# Designing a nanobody against SinR

Target, the bacterial HTH-type transcriptional regulator SinR: MSNNFYTLLGKKIFCLRKSQKLSREKFAEIAGINDYYLGEIERGEKKASIDILLKISKTLNIKIHELLNLE

Starting binder, a nanobody of 121 residues: QVQLQESGGGLVQAGGSLRLSCAASGTIRDDDIPGWYRQAPGKEREFVAAIISDRILVYADSVKGRFTISRDNAKNTVYLQMNSLKPEDTAVYYCAVIVFYRGSDDVEDYWGQGTQVTVSS

The site centered on a helical stretch of SinR. Binder Ile33, Phe47, Ile52 and Ile98 lay against target Lys11, Lys12, Phe14, Cys15, Lys18 and Ser19. On one side, binder Ile56 met target Leu8 and Leu70; on the other, binder Phe100 and Tyr101 reached target Glu42 and Arg43. Binder Asp31, Glu44 and Asp109 formed salt bridges with target Lys11, Lys21 and Lys18, respectively.

Nothing here was measured: all structures and effects on binding are computational predictions. Numbering runs sequentially along each chain and follows no antibody scheme. Each step changed the parent, meaning the best design up to that point.

## Step 1: Ile52Glu/Ile56Met

Ile52Glu/Ile56Met, both in CDR2, ranked far worse than the starting design. Binder Ile52 had packed against target Lys11, Lys12 and Cys15, and Ile56 against target Leu8 and Leu70. The variant could not be placed reliably on the target. Lysine has a long hydrocarbon stem, so a lysine-rich surface may suit a nonpolar partner better than glutamate, though the two changes could not be judged separately.

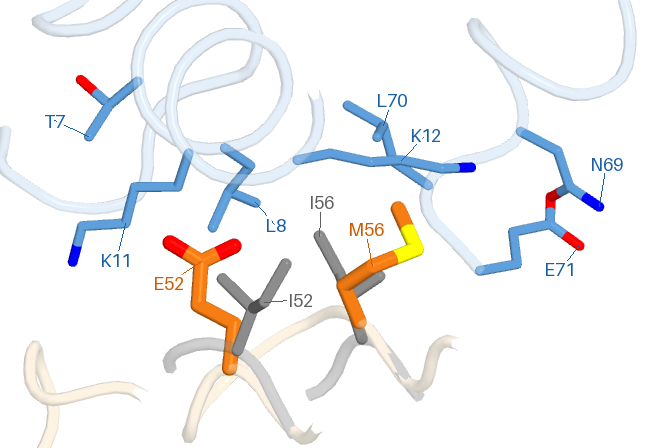
Ile52Glu/Ile56Met laid onto the parent's pose near target Leu8, Lys11, Lys12 and Leu70, with old side chains gray, new ones orange and target residues blue. Only one of the repeated predictions is pictured each time, with dashes for its possible hydrogen bonds; a bond that most other predictions lack is treated as absent in the text.

## Step 2: Asp31Trp/Arg55Ile

Asp31Trp/Arg55Ile was predicted to be damaging. In CDR1, Asp31 had packed against target Lys11 and paired with its charge; tryptophan made only a backbone hydrogen bond there. CDR2 position 55 stayed at the margin, grazing target Leu70 with either side chain. Binder Ile56 gained contact with target Lys12, but the lost salt bridge may have mattered more.

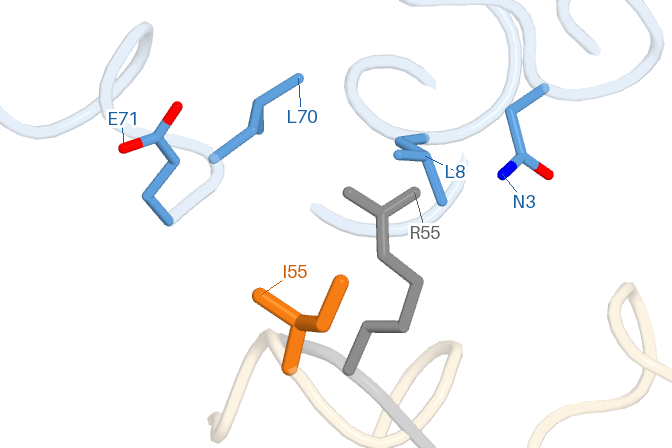
Arg55Ile near target Leu8, Leu70 and Glu71.

## Step 3: Ser104Glu/Asp106Arg

The CDR3 pair Ser104Glu/Asp106Arg ranked better and became the parent. Neither original residue had held a lasting contact with SinR. Glu104 now formed a backbone hydrogen bond with target Arg43, which Arg106 only brushed. Binder Asp105 also settled against target Tyr36, and Ile56 against target Lys12. The gain may have come from a better-seated loop, since neither new charge formed a salt bridge.

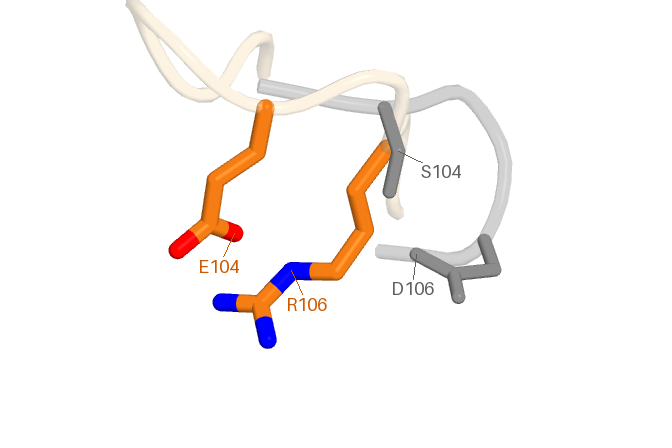
Ser104Glu/Asp106Arg, with the old binder laid onto the new pose and no target residue near enough to be drawn.

## Step 4: Ile33Val/Val107Pro/Glu108Ile

Ile33Val/Val107Pro/Glu108Ile was predicted to be advantageous, and all three changes were carried forward. In CDR1, the shorter Val33 kept target Lys11 but released Cys15, which binder Ala50 now contacted. In CDR3, Pro107 packed against target Phe14, where valine had made no stable contact; position 108 remained unengaged.

Binder Asp30 and Asp105 gained backbone hydrogen bonds with target Asn3 and Arg24, respectively. Proline restricts the backbone and stacks well on aromatic rings, so it may have helped organize CDR3, but the credit belonged to the set.

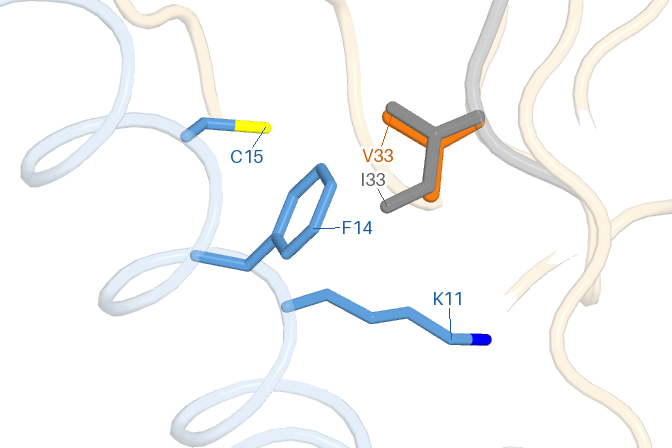
Ile33Val beside target Lys11, Phe14 and Cys15.

## Step 5: Arg55Tyr/Ile98Phe/Arg106Leu

With Arg55Tyr/Ile98Phe/Arg106Leu, the design ranked far worse. In the parent, binder Arg55 now hydrogen-bonded to the backbone of target Leu70, and Arg106 formed a salt bridge with target Glu25 despite lying near the like-charged Arg24. Both bonds disappeared. In CDR3, Phe98 added target Lys18 to the existing Phe14 contact, but binder Phe100 lost target Arg43. The added packing apparently could not make up for these losses.

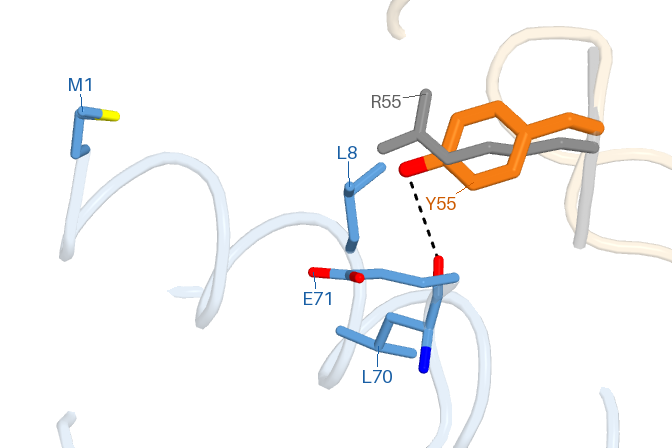
Arg55Tyr near target Leu8, Leu70 and Glu71.

## Step 6: Asp30Gly/Ile56Met

Asp30Gly/Ile56Met ranked below the parent. Asp30, in CDR1, had hydrogen-bonded to target Asn3 through both backbone and side chain, whereas glycine hardly reached it. Met56 kept target Lys12 and Leu70 but lost Leu8. Binder Ala50 also left target Cys15, and Phe100 left target Lys11. Both new residues are more flexible than the old ones, which may have loosened the fit.

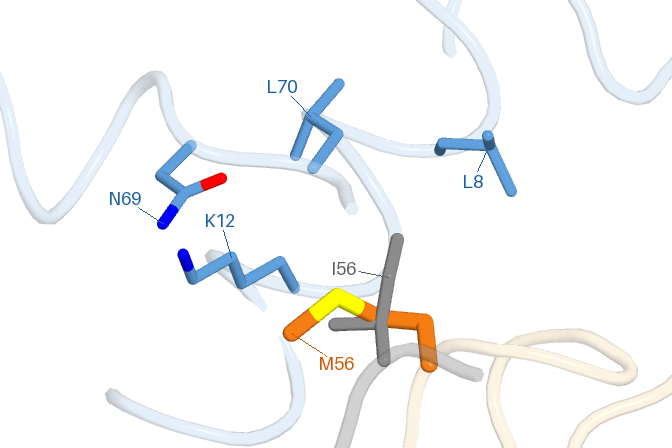
Ile56Met among target Leu8, Lys12 and Leu70.

## Step 7: Asp30Glu/Asp105Tyr

Asp30Glu/Asp105Tyr was predicted to be severely damaging. Binder Asp105 had formed salt bridges and backbone hydrogen bonds with target Arg24 and Arg43 while packing on Tyr36. Neutral tyrosine retained only the backbone bond to Arg24. Glu30 preserved its charge yet lost the bonds to target Asn3, suggesting that side-chain length mattered at that position.

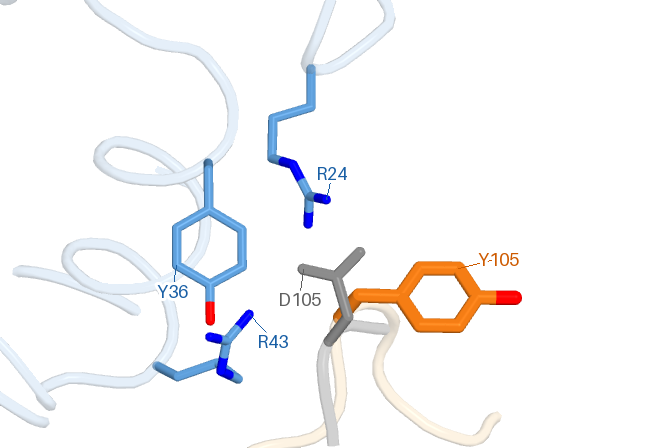
Asp105Tyr beside target Arg24, Tyr36 and Arg43.

## Step 8: Asp30Thr/Phe100Leu

A worse ranking followed Asp30Thr/Phe100Leu. Thr30 failed to keep the hydrogen bonds with target Asn3. In CDR3, Phe100 had spanned target Lys11, Phe14 and Arg43, but leucine reached only the first two. Binder Arg106 lost its salt bridge and Pro107 left target Phe14, although Arg102 gained target Glu45. A flat ring may bridge this patch better than a smaller, branched side chain.

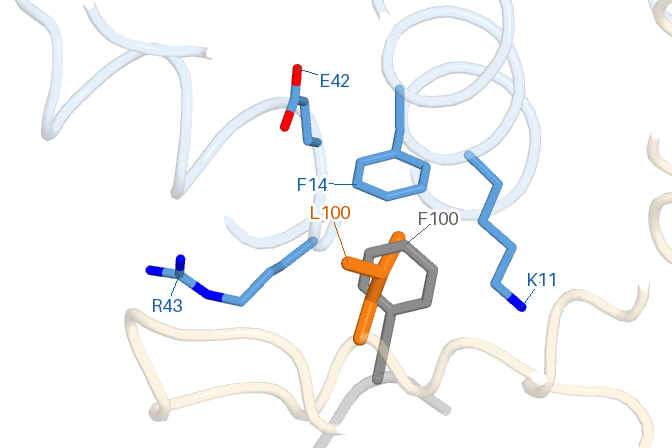
Phe100Leu among target Lys11, Phe14, Glu42 and Arg43.

## Step 9: Phe100Tyr/Glu104Tyr

Phe100Tyr/Glu104Tyr ranked far below the parent. Tyr100 packed only on target Lys11, giving up Phe14 and Arg43, while Tyr104 lost the backbone hydrogen bond to Arg43. Binder Asp105 also lost its backbone bond to target Arg24. An aromatic ring at 100 was not sufficient here: the added hydroxyl may have fitted poorly, or the bulk at 104 may have displaced the loop.

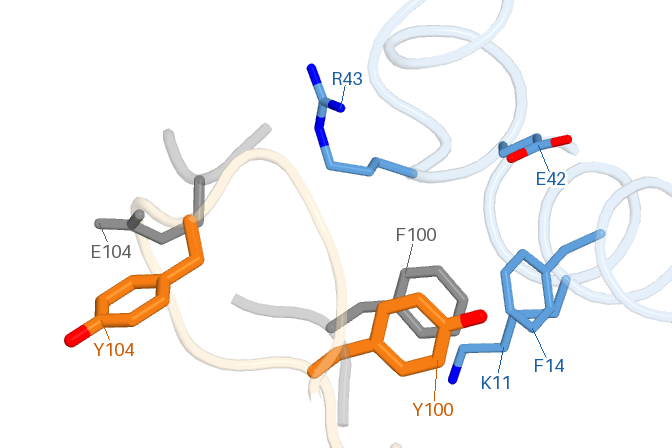
Phe100Tyr/Glu104Tyr near target Lys11, Phe14, Glu42 and Arg43.

## Step 10: Arg55Leu/Phe100His

The prediction for Arg55Leu/Phe100His was heavily damaging. No dependable binding arrangement emerged, so any explanation rested on the parent's contacts. Leucine's side chain could not donate arginine's hydrogen bond to the backbone of target Leu70. Histidine, smaller and more polar than phenylalanine, was probably a poorer partner for target Phe14 and the stems of Lys11 and Arg43.

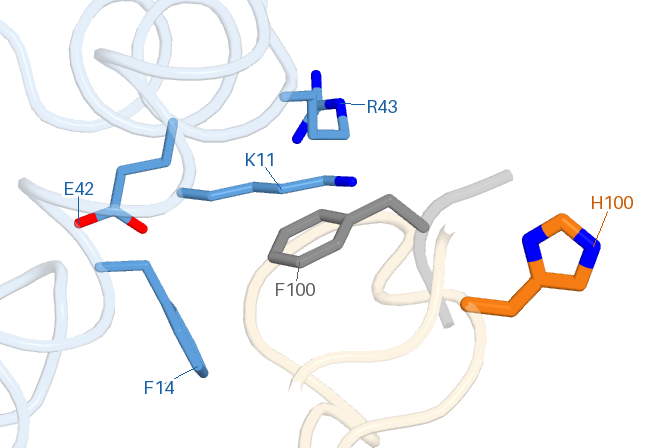
Phe100His near target Lys11, Phe14, Glu42 and Arg43.

## Step 11: Val33Phe/Ile52Leu

Val33Phe/Ile52Leu ranked much worse. The model again left the binder's position uncertain. In the parent, binder Val33 and Ile52 both packed on target Lys11, with Ile52 extending to Lys12 and Cys15. Enlarging one residue and moving the branch point of the other may have crowded this shared surface, even though both remained hydrophobic.

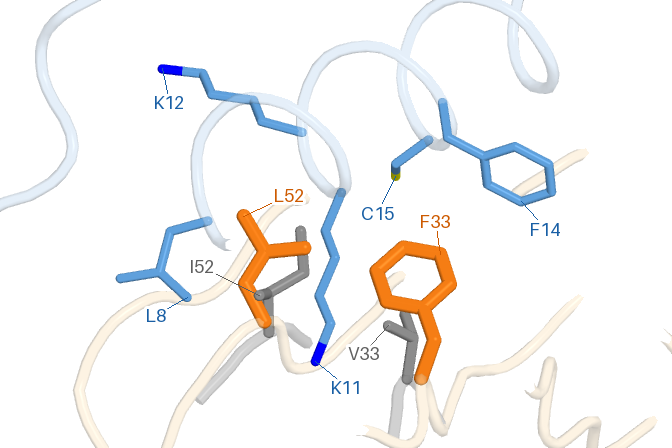
Val33Phe/Ile52Leu beside target Lys11, Lys12, Phe14 and Cys15.

## Step 12: Val33Leu/Asp105Gln

Val33Leu/Asp105Gln was predicted to be damaging. Leu33 traded target Lys11 for Phe14 and Cys15, while binder Ala50 lost Cys15 and Asp30 lost target Asn3. Gln105 still hydrogen-bonded to target Arg24 and packed on Tyr36, but both salt bridges and the backbone bond to Arg43 were gone. A neutral amide appeared to be only a partial substitute for a carboxylate between two arginines.

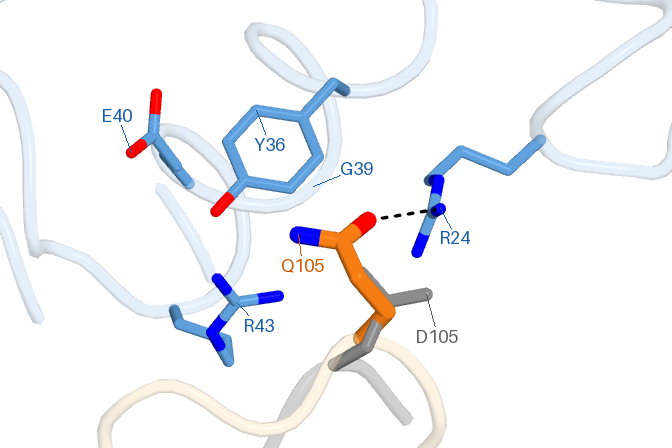
Asp105Gln near target Arg24, Tyr36 and Arg43.

## Step 13: Ile52Leu/Arg106Met

Ile52Leu/Arg106Met fell to a far worse rank. Leu52 held target Lys11 and Lys12 but lost Cys15, and Met106 had no persistent contact to replace the salt bridge with target Glu25. The binder shifted on SinR: its Asp109 paired with target Lys18, while Asp30 and Asp31 lost their bonds to target Asn3 and Lys11. Either change could have caused the movement.

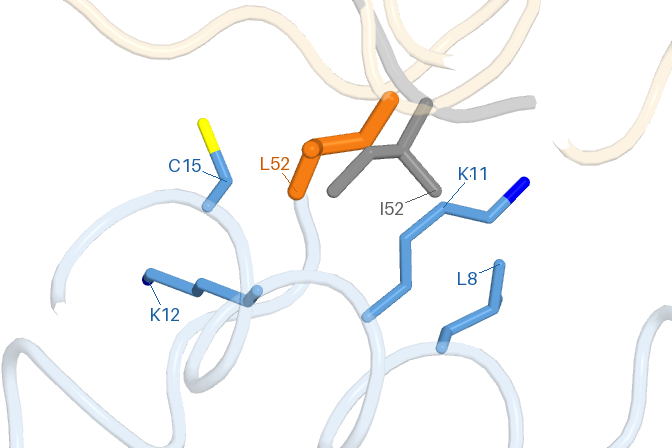
Ile52Leu among target Leu8, Lys11, Lys12 and Cys15.

## Step 14: Arg29Pro/Ile98Thr

Arg29Pro/Ile98Thr ranked better, replacing the parent that had stood since step 4. CDR1 position 29 made no regular target contact before or after, and Thr98 packed on target Phe14 as isoleucine had. The new interaction came from the binder's framework, where Tyr37 packed against target Lys18 and hydrogen-bonded to it. The smaller, polar threonine may have made room for that pairing, and proline may have stiffened CDR1; neither was tested alone.

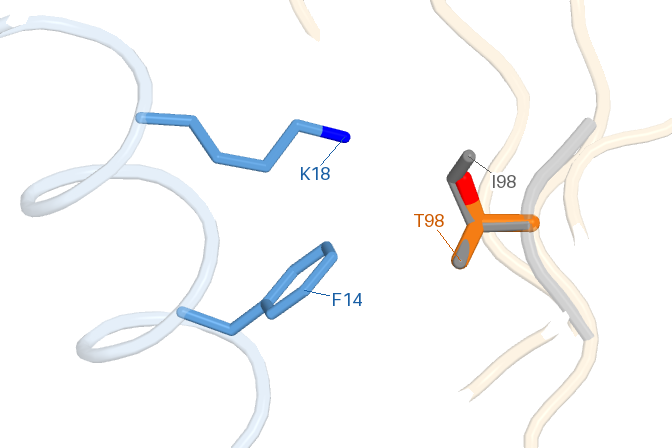
Ile98Thr beside target Phe14 and Lys18.

## Step 15: Ile52Tyr/Ile56Tyr/Phe100Val

Ile52Tyr/Ile56Tyr/Phe100Val was predicted to be strongly damaging, and it yielded no trustworthy complex. The two binder isoleucines had covered target Leu8, Lys11, Lys12, Cys15 and Leu70. Tyrosines may have been too bulky there, while valine was probably too short to span target Lys11, Phe14 and Arg43 as Phe100 had.

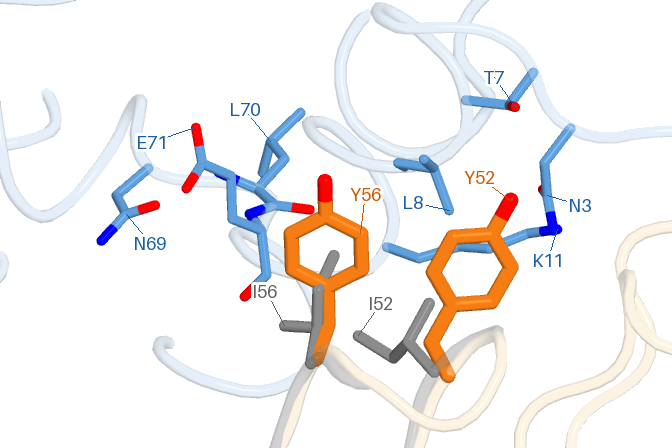
Ile52Tyr/Ile56Tyr laid onto the parent's pose near target Leu8, Lys11 and Leu70.

## Step 16: Asp30Asn/Ile52Val/Arg106Gly

The variant Asp30Asn/Ile52Val/Arg106Gly ranked worse. Asn30 lost the hydrogen bonds to target Asn3 despite resembling aspartate in shape, so length alone did not explain that contact. Val52, one carbon shorter than isoleucine, kept target Lys11 but neither Lys12 nor Cys15. Gly106 had no side chain to offer target Glu25, and binder Asp31 slipped off target Met1.

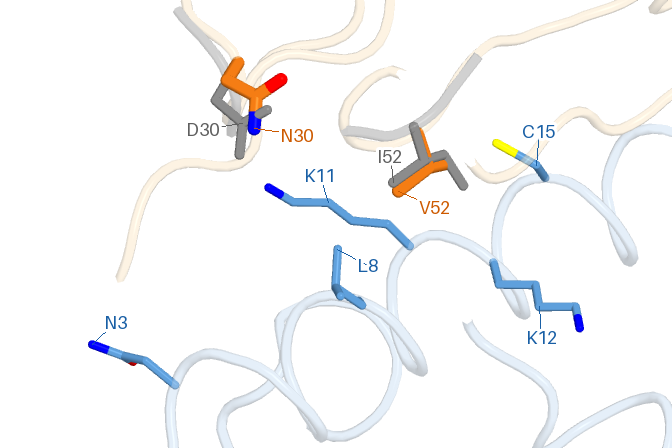
Asp30Asn/Ile52Val near target Asn3, Lys11, Lys12 and Cys15.

## Step 17: Arg55Asp/Asp105Thr

Arg55Asp/Asp105Thr ranked far worse than the parent. Its placement on SinR was too uncertain to assign contacts. Aspartate at 55 replaced the likely hydrogen-bond donor to the backbone of target Leu70 with an acceptor, and threonine at 105 removed the charge paired with target Arg24 and Arg43. Weakening both flanks together plausibly explained the result.

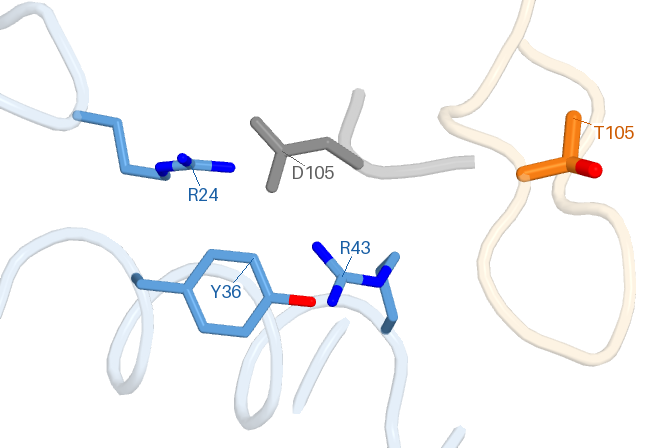
Asp105Thr laid onto the parent's pose beside target Arg24, Tyr36 and Arg43.

## The final design

The best design came from step 14 and carried Arg29Pro/Ile33Val/Ile98Thr/Ser104Glu/Asp106Arg/Val107Pro/Glu108Ile. It ranked far better than the start, and its interface was predicted with confidence.

Final sequence: QVQLQESGGGLVQAGGSLRLSCAASGTIPDDDVPGWYRQAPGKEREFVAAIISDRILVYADSVKGRFTISRDNAKNTVYLQMNSLKPEDTAVYYCAVTVFYRGEDRPIDYWGQGTQVTVSS

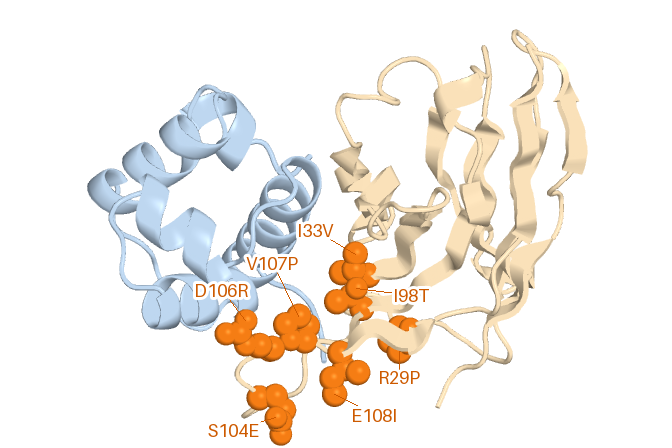
The whole final complex, with SinR pale blue, the nanobody pale orange and side chains that differ from the start as orange spheres.

## What SinR wants from a binder

The predictions favored closely fitted nonpolar side chains at the center: binder Ile52 on target Lys11, Lys12 and Cys15; Ile56 on target Leu8, Lys12 and Leu70; and Phe100 across target Lys11, Phe14 and Arg43. Compact residues filled in around them, with binder Val33 on target Lys11, Ala50 on target Cys15, and Thr98 and Pro107 on target Phe14. Binder Phe47 and Val58 added further packing on target Cys15.

At the rim, the predictions favored specific polar partners. Binder Asp105 paired with target Arg24 and Arg43, Glu104 made a backbone bond with Arg43, and Arg106 paired with target Glu25. Binder Asp30 bonded to target Asn3, Arg55 to the backbone of target Leu70, Tyr37 to target Lys18, and Glu46 to target Lys21.

The changes to avoid, by these predictions, were added bulk at binder positions 33 and 98, loss of charge at 55, 105 or 106, and even close substitutes for Asp30, Ile52, Ile56 and Phe100. Because every step combined changes, these preferences were inferred from recurring patterns and were not established for any single residue.